# Substitutions in a minibinder against a ToxN/AbiQ toxin

The target is a ToxN/AbiQ family toxin from a type III toxin-antitoxin system of Eubacteriales.

Target sequence: MNTSIEFCIKKLSKKFYQRYPSKMYEEILSKEDRPYSCLLVKQHGYLICVPFRTEIRHKYAYHFQASQRSRKHHSGLDFTKAVIVANQEFINEDIAIVDQDEYKEVIYNIEKIVESVIKFVDDYVEHIKGIKKLHEREFERRYHFSS

Starting binder: FNFSREEVSSFAFSLREHARLIREMRRRAREGDSPDVRLFRRLLRAVRRAGSREEELRALQVLFAALREIERRRQ

Here is the predicted structure of the unmutated complex.
Amino acid sequence: MNTSIEFCIKKLSKKFYQRYPSKMYEEILSKEDRPYSCLLVKQHGYLICVPFRTEIRHKYAYHFQASQRSRKHHSGLDFTKAVIVANQEFINEDIAIVDQDEYKEVIYNIEKIVESVIKFVDDYVEHIKGIKKLHEREFERRYHFSS
Amino acid sequence: FNFSREEVSSFAFSLREHARLIREMRRRAREGDSPDVRLFRRLLRAVRRAGSREEELRALQVLFAALREIERRRQ
């Protein structure tokens, strides 16, 4: 059985930032031009949008490996800053511009990236439901970074 | 990119922001009972009873909005 992998690289829409201003939502990244890898989960009708970031110093991310520039800047897709979206109104219609080497790396590794991202979201949901019990310290480290 | 607009309601949320609000409500719940704490527990039960991942995420959004409103009213 094949699950079709669909994704796009987009910015979040102006409507998203109007509804969820970063001044009021501390964990939402404030840069409106930031590209996100938006992964469509067909069975459930939602997108998991994962931001491109630099200086990622934790393991809950896909770290770009292909170019020396990406490794030097610790560039990657940061799972801890993911945004769950159920409506295209929160996705900018225009294609976001990203480094070509990083774009190619996402495409070449998309199955691994999707698997990791879905697991990250699923672990949160299952912990909240009490099905998968993360130790309190691990939960805080993964989903709620200390200030 | 094509995404159906047949959903009953639109939502978005950040996992880390959601977790922050839950931590604050768990702290308040340890301090005592209140209408806000009872709402939190009711909405959390709704998440646990949801029958699909989509319904779970919708219930989480309802919880998120409620917790954000509670925080807003406290200044």

All structures and effects described here are computed predictions, untested at the bench.

## The strand, its flanks and the helical contacts

The mutant F13W/R16Y/L60F was predicted to destabilize the complex severely. In the starting binder, the first baseline, strand residue F13 paired its backbone with target I84 and packed against it. Binder R16, in helix 2, formed a salt bridge with target E27, and binder L60, in helix 4, rested on target V125. The mutant could not be placed reliably. Added bulk or the lost charge may have been responsible, but the substitutions could not be judged separately.

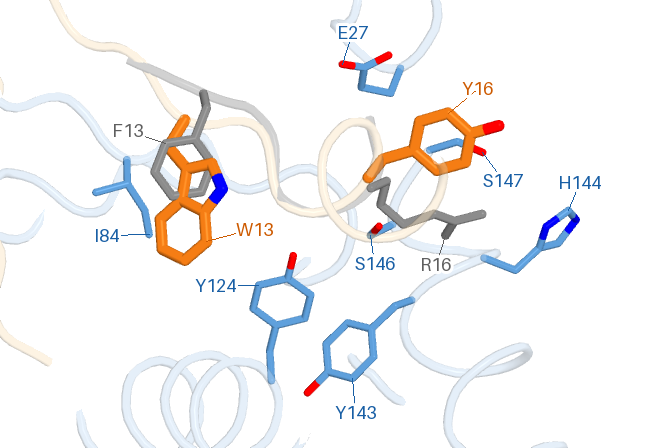
R16Y and F13W near target E27, I84 and Y143, with old side chains in gray, new ones in orange and target residues in blue. Dashes in these pictures mark polar contacts in a single prediction; only those that persist from model to model count as bonds in the text.

F3Q, in the binder's N-terminal loop, was predicted to be harmless. The phenylalanine had touched target A86, whereas glutamine found no lasting partner, suggesting that this hydrophobic contact mattered little. The baseline was retained.

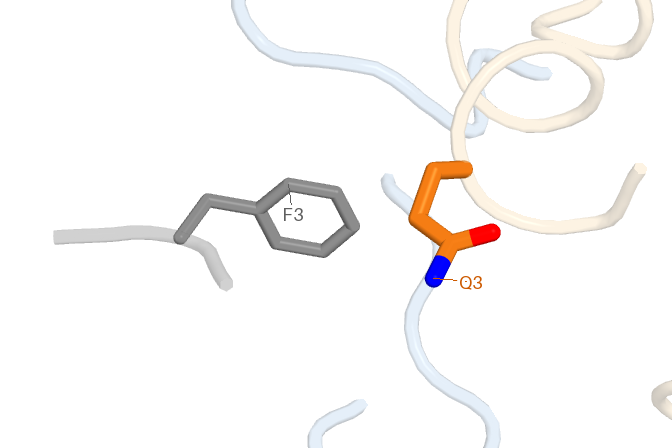
F3Q, with the old binder laid onto the new pose and no target residue close enough to draw.

With A12P, predicted binding was weaker. In the binder's strand, A12 had nestled against target F16, Y20 and V85 and made a backbone hydrogen bond to Y20. Proline lacks an amide hydrogen and restricts the backbone, which may explain why the discarded mutant had no dependable binding mode.

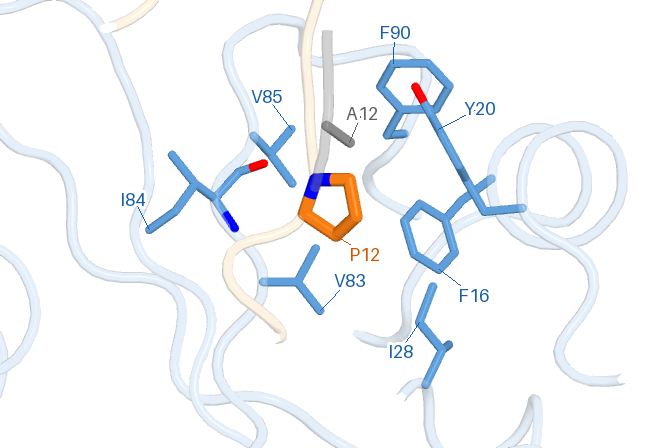
A12P laid onto the earlier pose, beside target F16, Y20 and V85.

E54Q, in helix 4, left the modelled interface about as good as before and was not kept. Glutamine lay against target H44 just as the similarly shaped glutamate had, so the negative charge appeared dispensable.

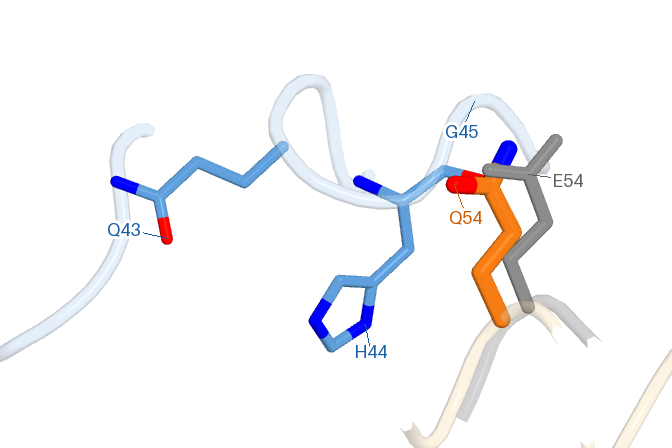
E54Q beside target Q43, H44 and G45.

F1W/R23N was also predicted to be neutral. The binder's terminal F1 had grazed target L40 and Q88, and tryptophan made no persistent contact. In helix 2, binder R23 gave up a salt bridge to target E140 and a hydrogen bond to H144, while asparagine settled against target F145. Those polar bonds may have been worth little in competition with water. The baseline stood.

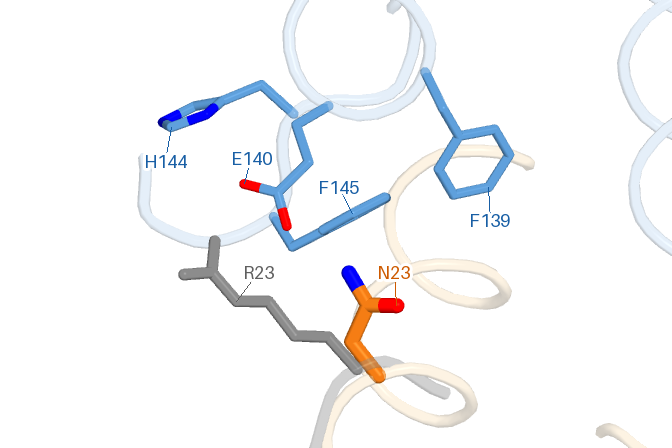
R23N near target E140, H144 and F145.

E7I/I22V/L57V made no appreciable difference to predicted binding and was set aside. Binder position 7, in helix 1, stayed clear of the target. The valines preserved the packing of binder position 22 on target I128 and position 57 on target Y46, suggesting that smaller hydrophobic groups sufficed. Elsewhere, binder L15 gained backbone pairing with target A82, while binder R53 lost its salt bridge to target E126.

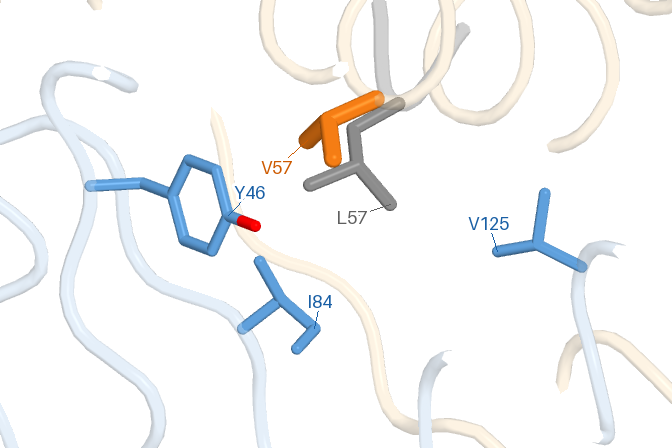
L57V near target Y46, I84 and V125.

## Helix 4 and the N-terminal segment

L60F on its own was predicted to be harmful and was dropped. Leucine had fitted against target V125, but with phenylalanine the binder's placement became uncertain. A rigid ring was probably too bulky here, and may have contributed to the first mutant's decline.

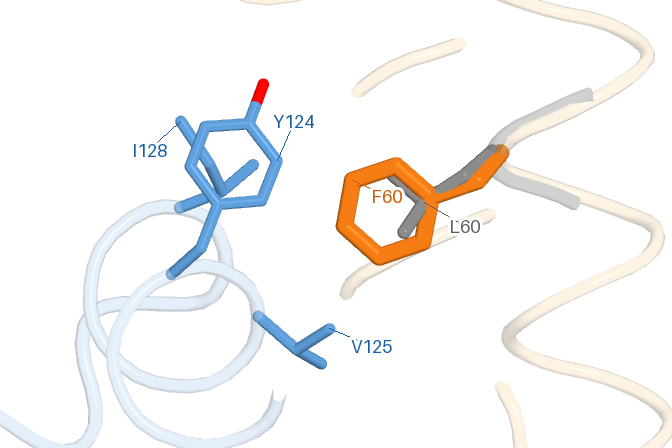
L60F facing target Y124, V125 and I128.

The modelled interface deteriorated with N2K/E7G/E56I, which yielded no trustworthy arrangement and was not kept. Binder N2 and E7 had no regular target partners, but E56, in helix 4, had packed on target V125 and formed a salt bridge with K129. Isoleucine cannot pair with that charge, though glycine could also have loosened helix 1.

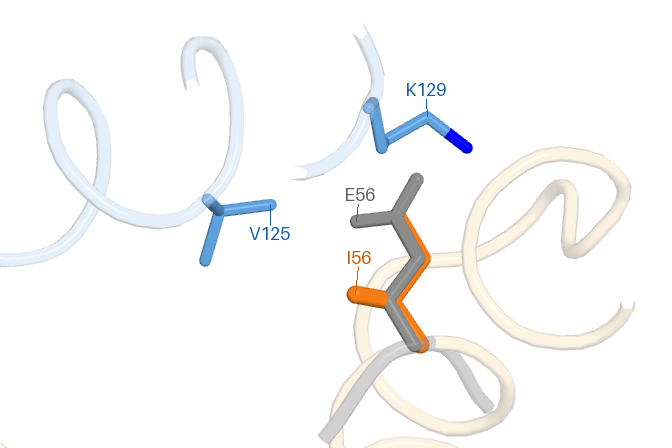
E56I beside target V125 and K129.

R68Q was predicted to be harmless, leaving the baseline in place. Late in helix 4, glutamine leaned on target Y25 as arginine had, so this contact did not seem to need a positive charge.

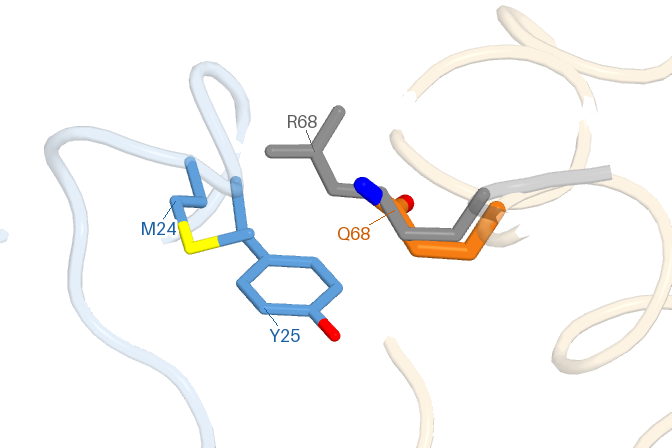
R68Q near target M24 and Y25.

E7R/E56D was expected to be a much stronger binder and became the baseline. Binder R7 remained off the interface, while D56 kept the packing on target V125 and the salt bridge to K129. The backbone of binder A50 gained a hydrogen bond to that same lysine. The shorter acid may have drawn K129 into a better position, although an indirect contribution from E7R could not be excluded.

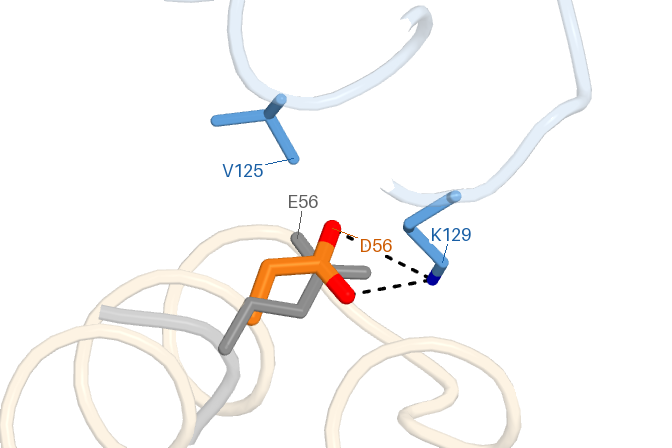
E56D with target V125 and K129.

For L44M/E54Y/L57N, predicted binding was far weaker, and the mutant was abandoned without a credible bound structure. Binder L44, in helix 3, had only brushed target I128, while binder E54 and L57 had rested on target H44 and Y46, respectively. Putting polar asparagine on a hydrophobic patch was a plausible cause, but it was not isolated.

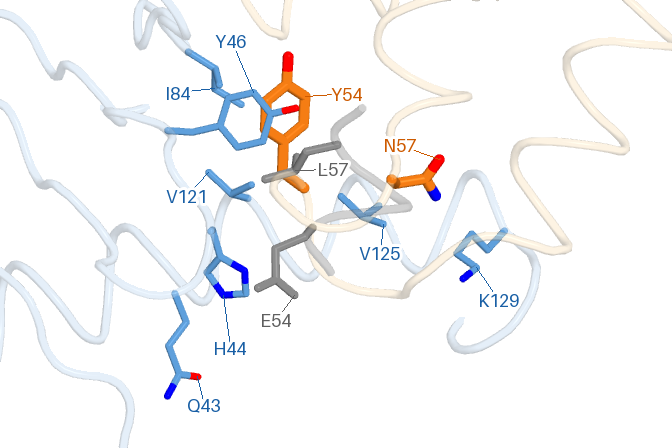
E54Y and L57N laid onto the earlier pose, near target H44, Y46 and I84.

## The strand and helix 2

A12H/L15W/E17D was predicted to destabilize the complex greatly and was discarded. Binder A12 had sat among target F16, Y20 and V85. At the start of helix 2, binder L15 had been enclosed by target I84, F120, V121, Y124 and Y143, and binder E17 had packed on target Y25 and hydrogen-bonded to the E26 backbone. No convincing pose emerged. Large rings probably overfilled the snug sites at 12 and 15, though the shorter aspartate might also have lost its reach.

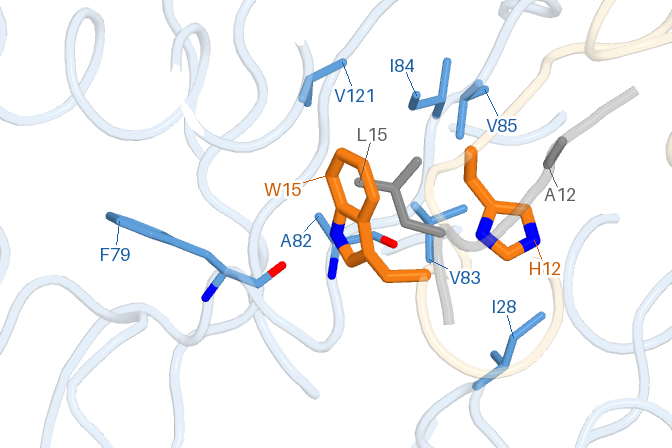
L15W and A12H laid onto the earlier pose, near target A82, I84, V85 and V121.

I22T had essentially no effect on predicted binding and was not adopted. In this baseline, the helix 2 isoleucine only skimmed target Y124 and I128, and threonine did likewise. So slight a contact apparently tolerated a polar group.

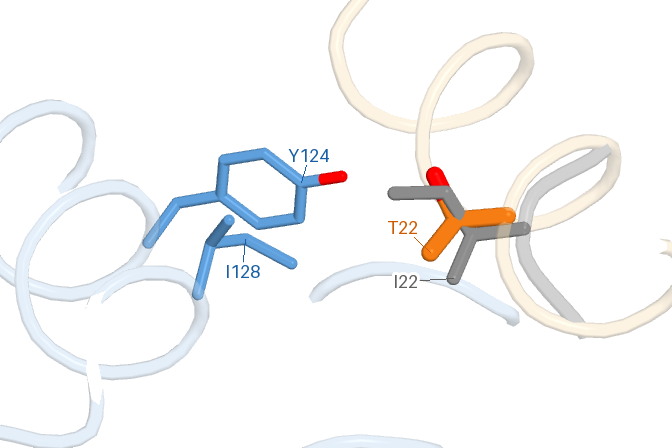
I22T near target Y124 and I128.

## Along helix 4 and beside the strand

R53N/R68Q was expected to be a weaker binder, so the baseline was unchanged. Binder R53 had packed on target H44 and V125 and formed salt bridges with D122 and E126, whereas asparagine scarcely reached H44. Binder Q68 stayed on target Y25 and added a hydrogen bond. Since R68Q alone had been neutral in the starting binder, losing the long, positive side chain at 53 was the likelier cause.

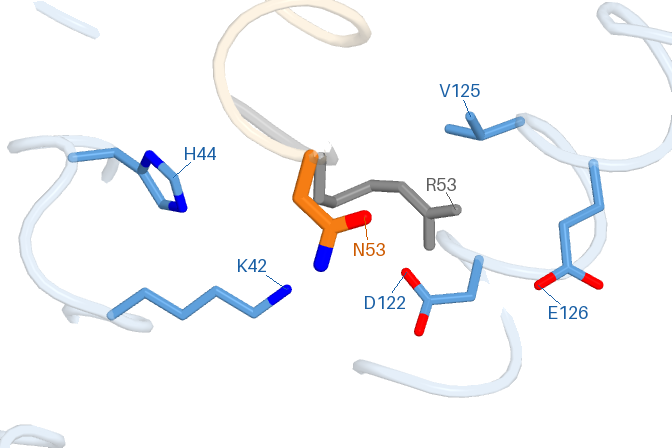
R53N near target H44, D122 and E126.

The modelled interface improved with S10Q/I22T/Q61F, which became the baseline. Binder position 10, in helix 1, exchanged contacts with target N87 and E89 for a backbone hydrogen bond to target R19, and T22 remained marginal. In helix 4, Q61 had lacked a stable partner, but F61 packed against target Y46, I84, V85 and A86. Covering this hydrophobic surface may have outweighed the loss of binder F11's backbone pairing with A86, although S10Q could have shared the credit.

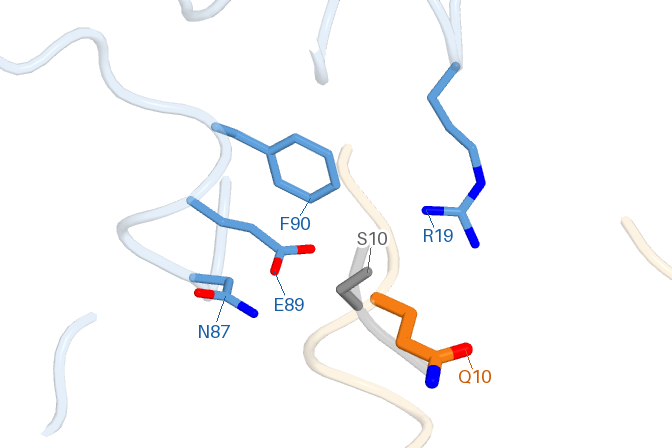
S10Q near target R19, N87 and E89.

F61W was predicted to stabilize the complex further and was carried forward. Surprisingly, tryptophan lost the phenylalanine's packing and only glanced off target Y20. The pose shifted: binder F11 recovered its backbone pairing with target A86, and binder L15 paired with target A82 while losing its packing on I84. Binder Q10 also let go of target R19. The benefit thus seemed indirect, perhaps arising from a better-seated strand.

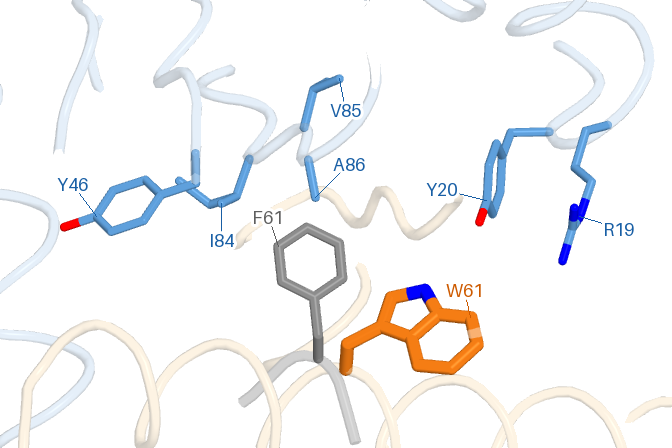
F61W near target Y20, Y46, I84 and A86.

T22I/L57F/R58L was predicted to be harmful and was not kept. Binder I22 packed on target I128, and F57 extended beyond target Y46 to I84, V121 and V125. Its helix 4 neighbor at 58 stayed off the target as either arginine or leucine. The richer packing did not explain the decline, though strain from the ring or an exposed leucine might have contributed.

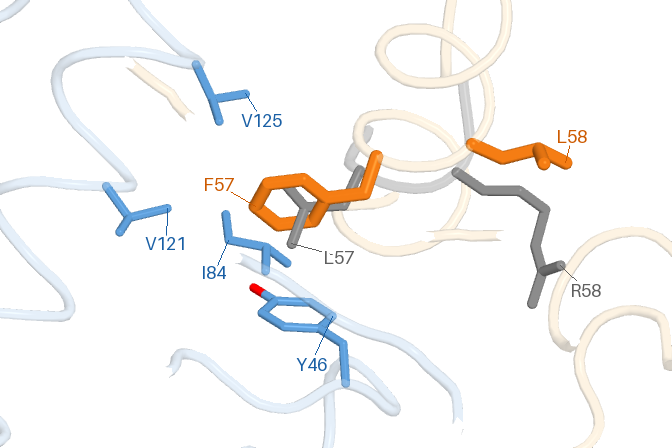
L57F and R58L, with target Y46, I84, V121 and V125.

## The interface as a whole

The best design was the F61W mutant, which differed from the start by E7R/S10Q/I22T/E56D/Q61W. Its interface was modelled with confidence, and its predicted binding was far stronger than the starting binder's.

Final binder: FNFSRERVSQFAFSLREHARLTREMRRRAREGDSPDVRLFRRLLRAVRRAGSREEDLRALWVLFAALREIERRRQ

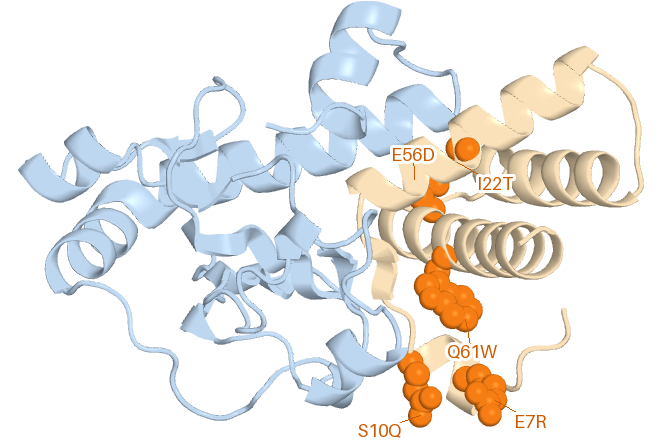
The final complex, with the target in pale blue, the binder in pale orange and side chains that differ from the start as orange spheres.

The predictions favored a binder whose F11, F13 and L15 backbones paired with target A86, I84 and A82. Alongside, they favored a small residue at binder position 12 and aliphatic side chains at 15, 57 and 60 for the hydrophobic surface around target Y46, V121 and V125. Charge was best matched by a long cation at binder position 53, facing target D122 and E126, and an acid at 56, facing K129, with aspartate in the best design. An aromatic residue suited binder position 61, tryptophan more than phenylalanine, while positions 3, 22, 23, 54 and 68 tolerated the changes tried in neutral mutants.

The predictions argued against proline at binder position 12 and phenylalanine at 60. Less certainly, because these came in combinations, they disfavored large rings at 12 and 15, asparagine or phenylalanine at 57, and removing the charge at 53 or 56.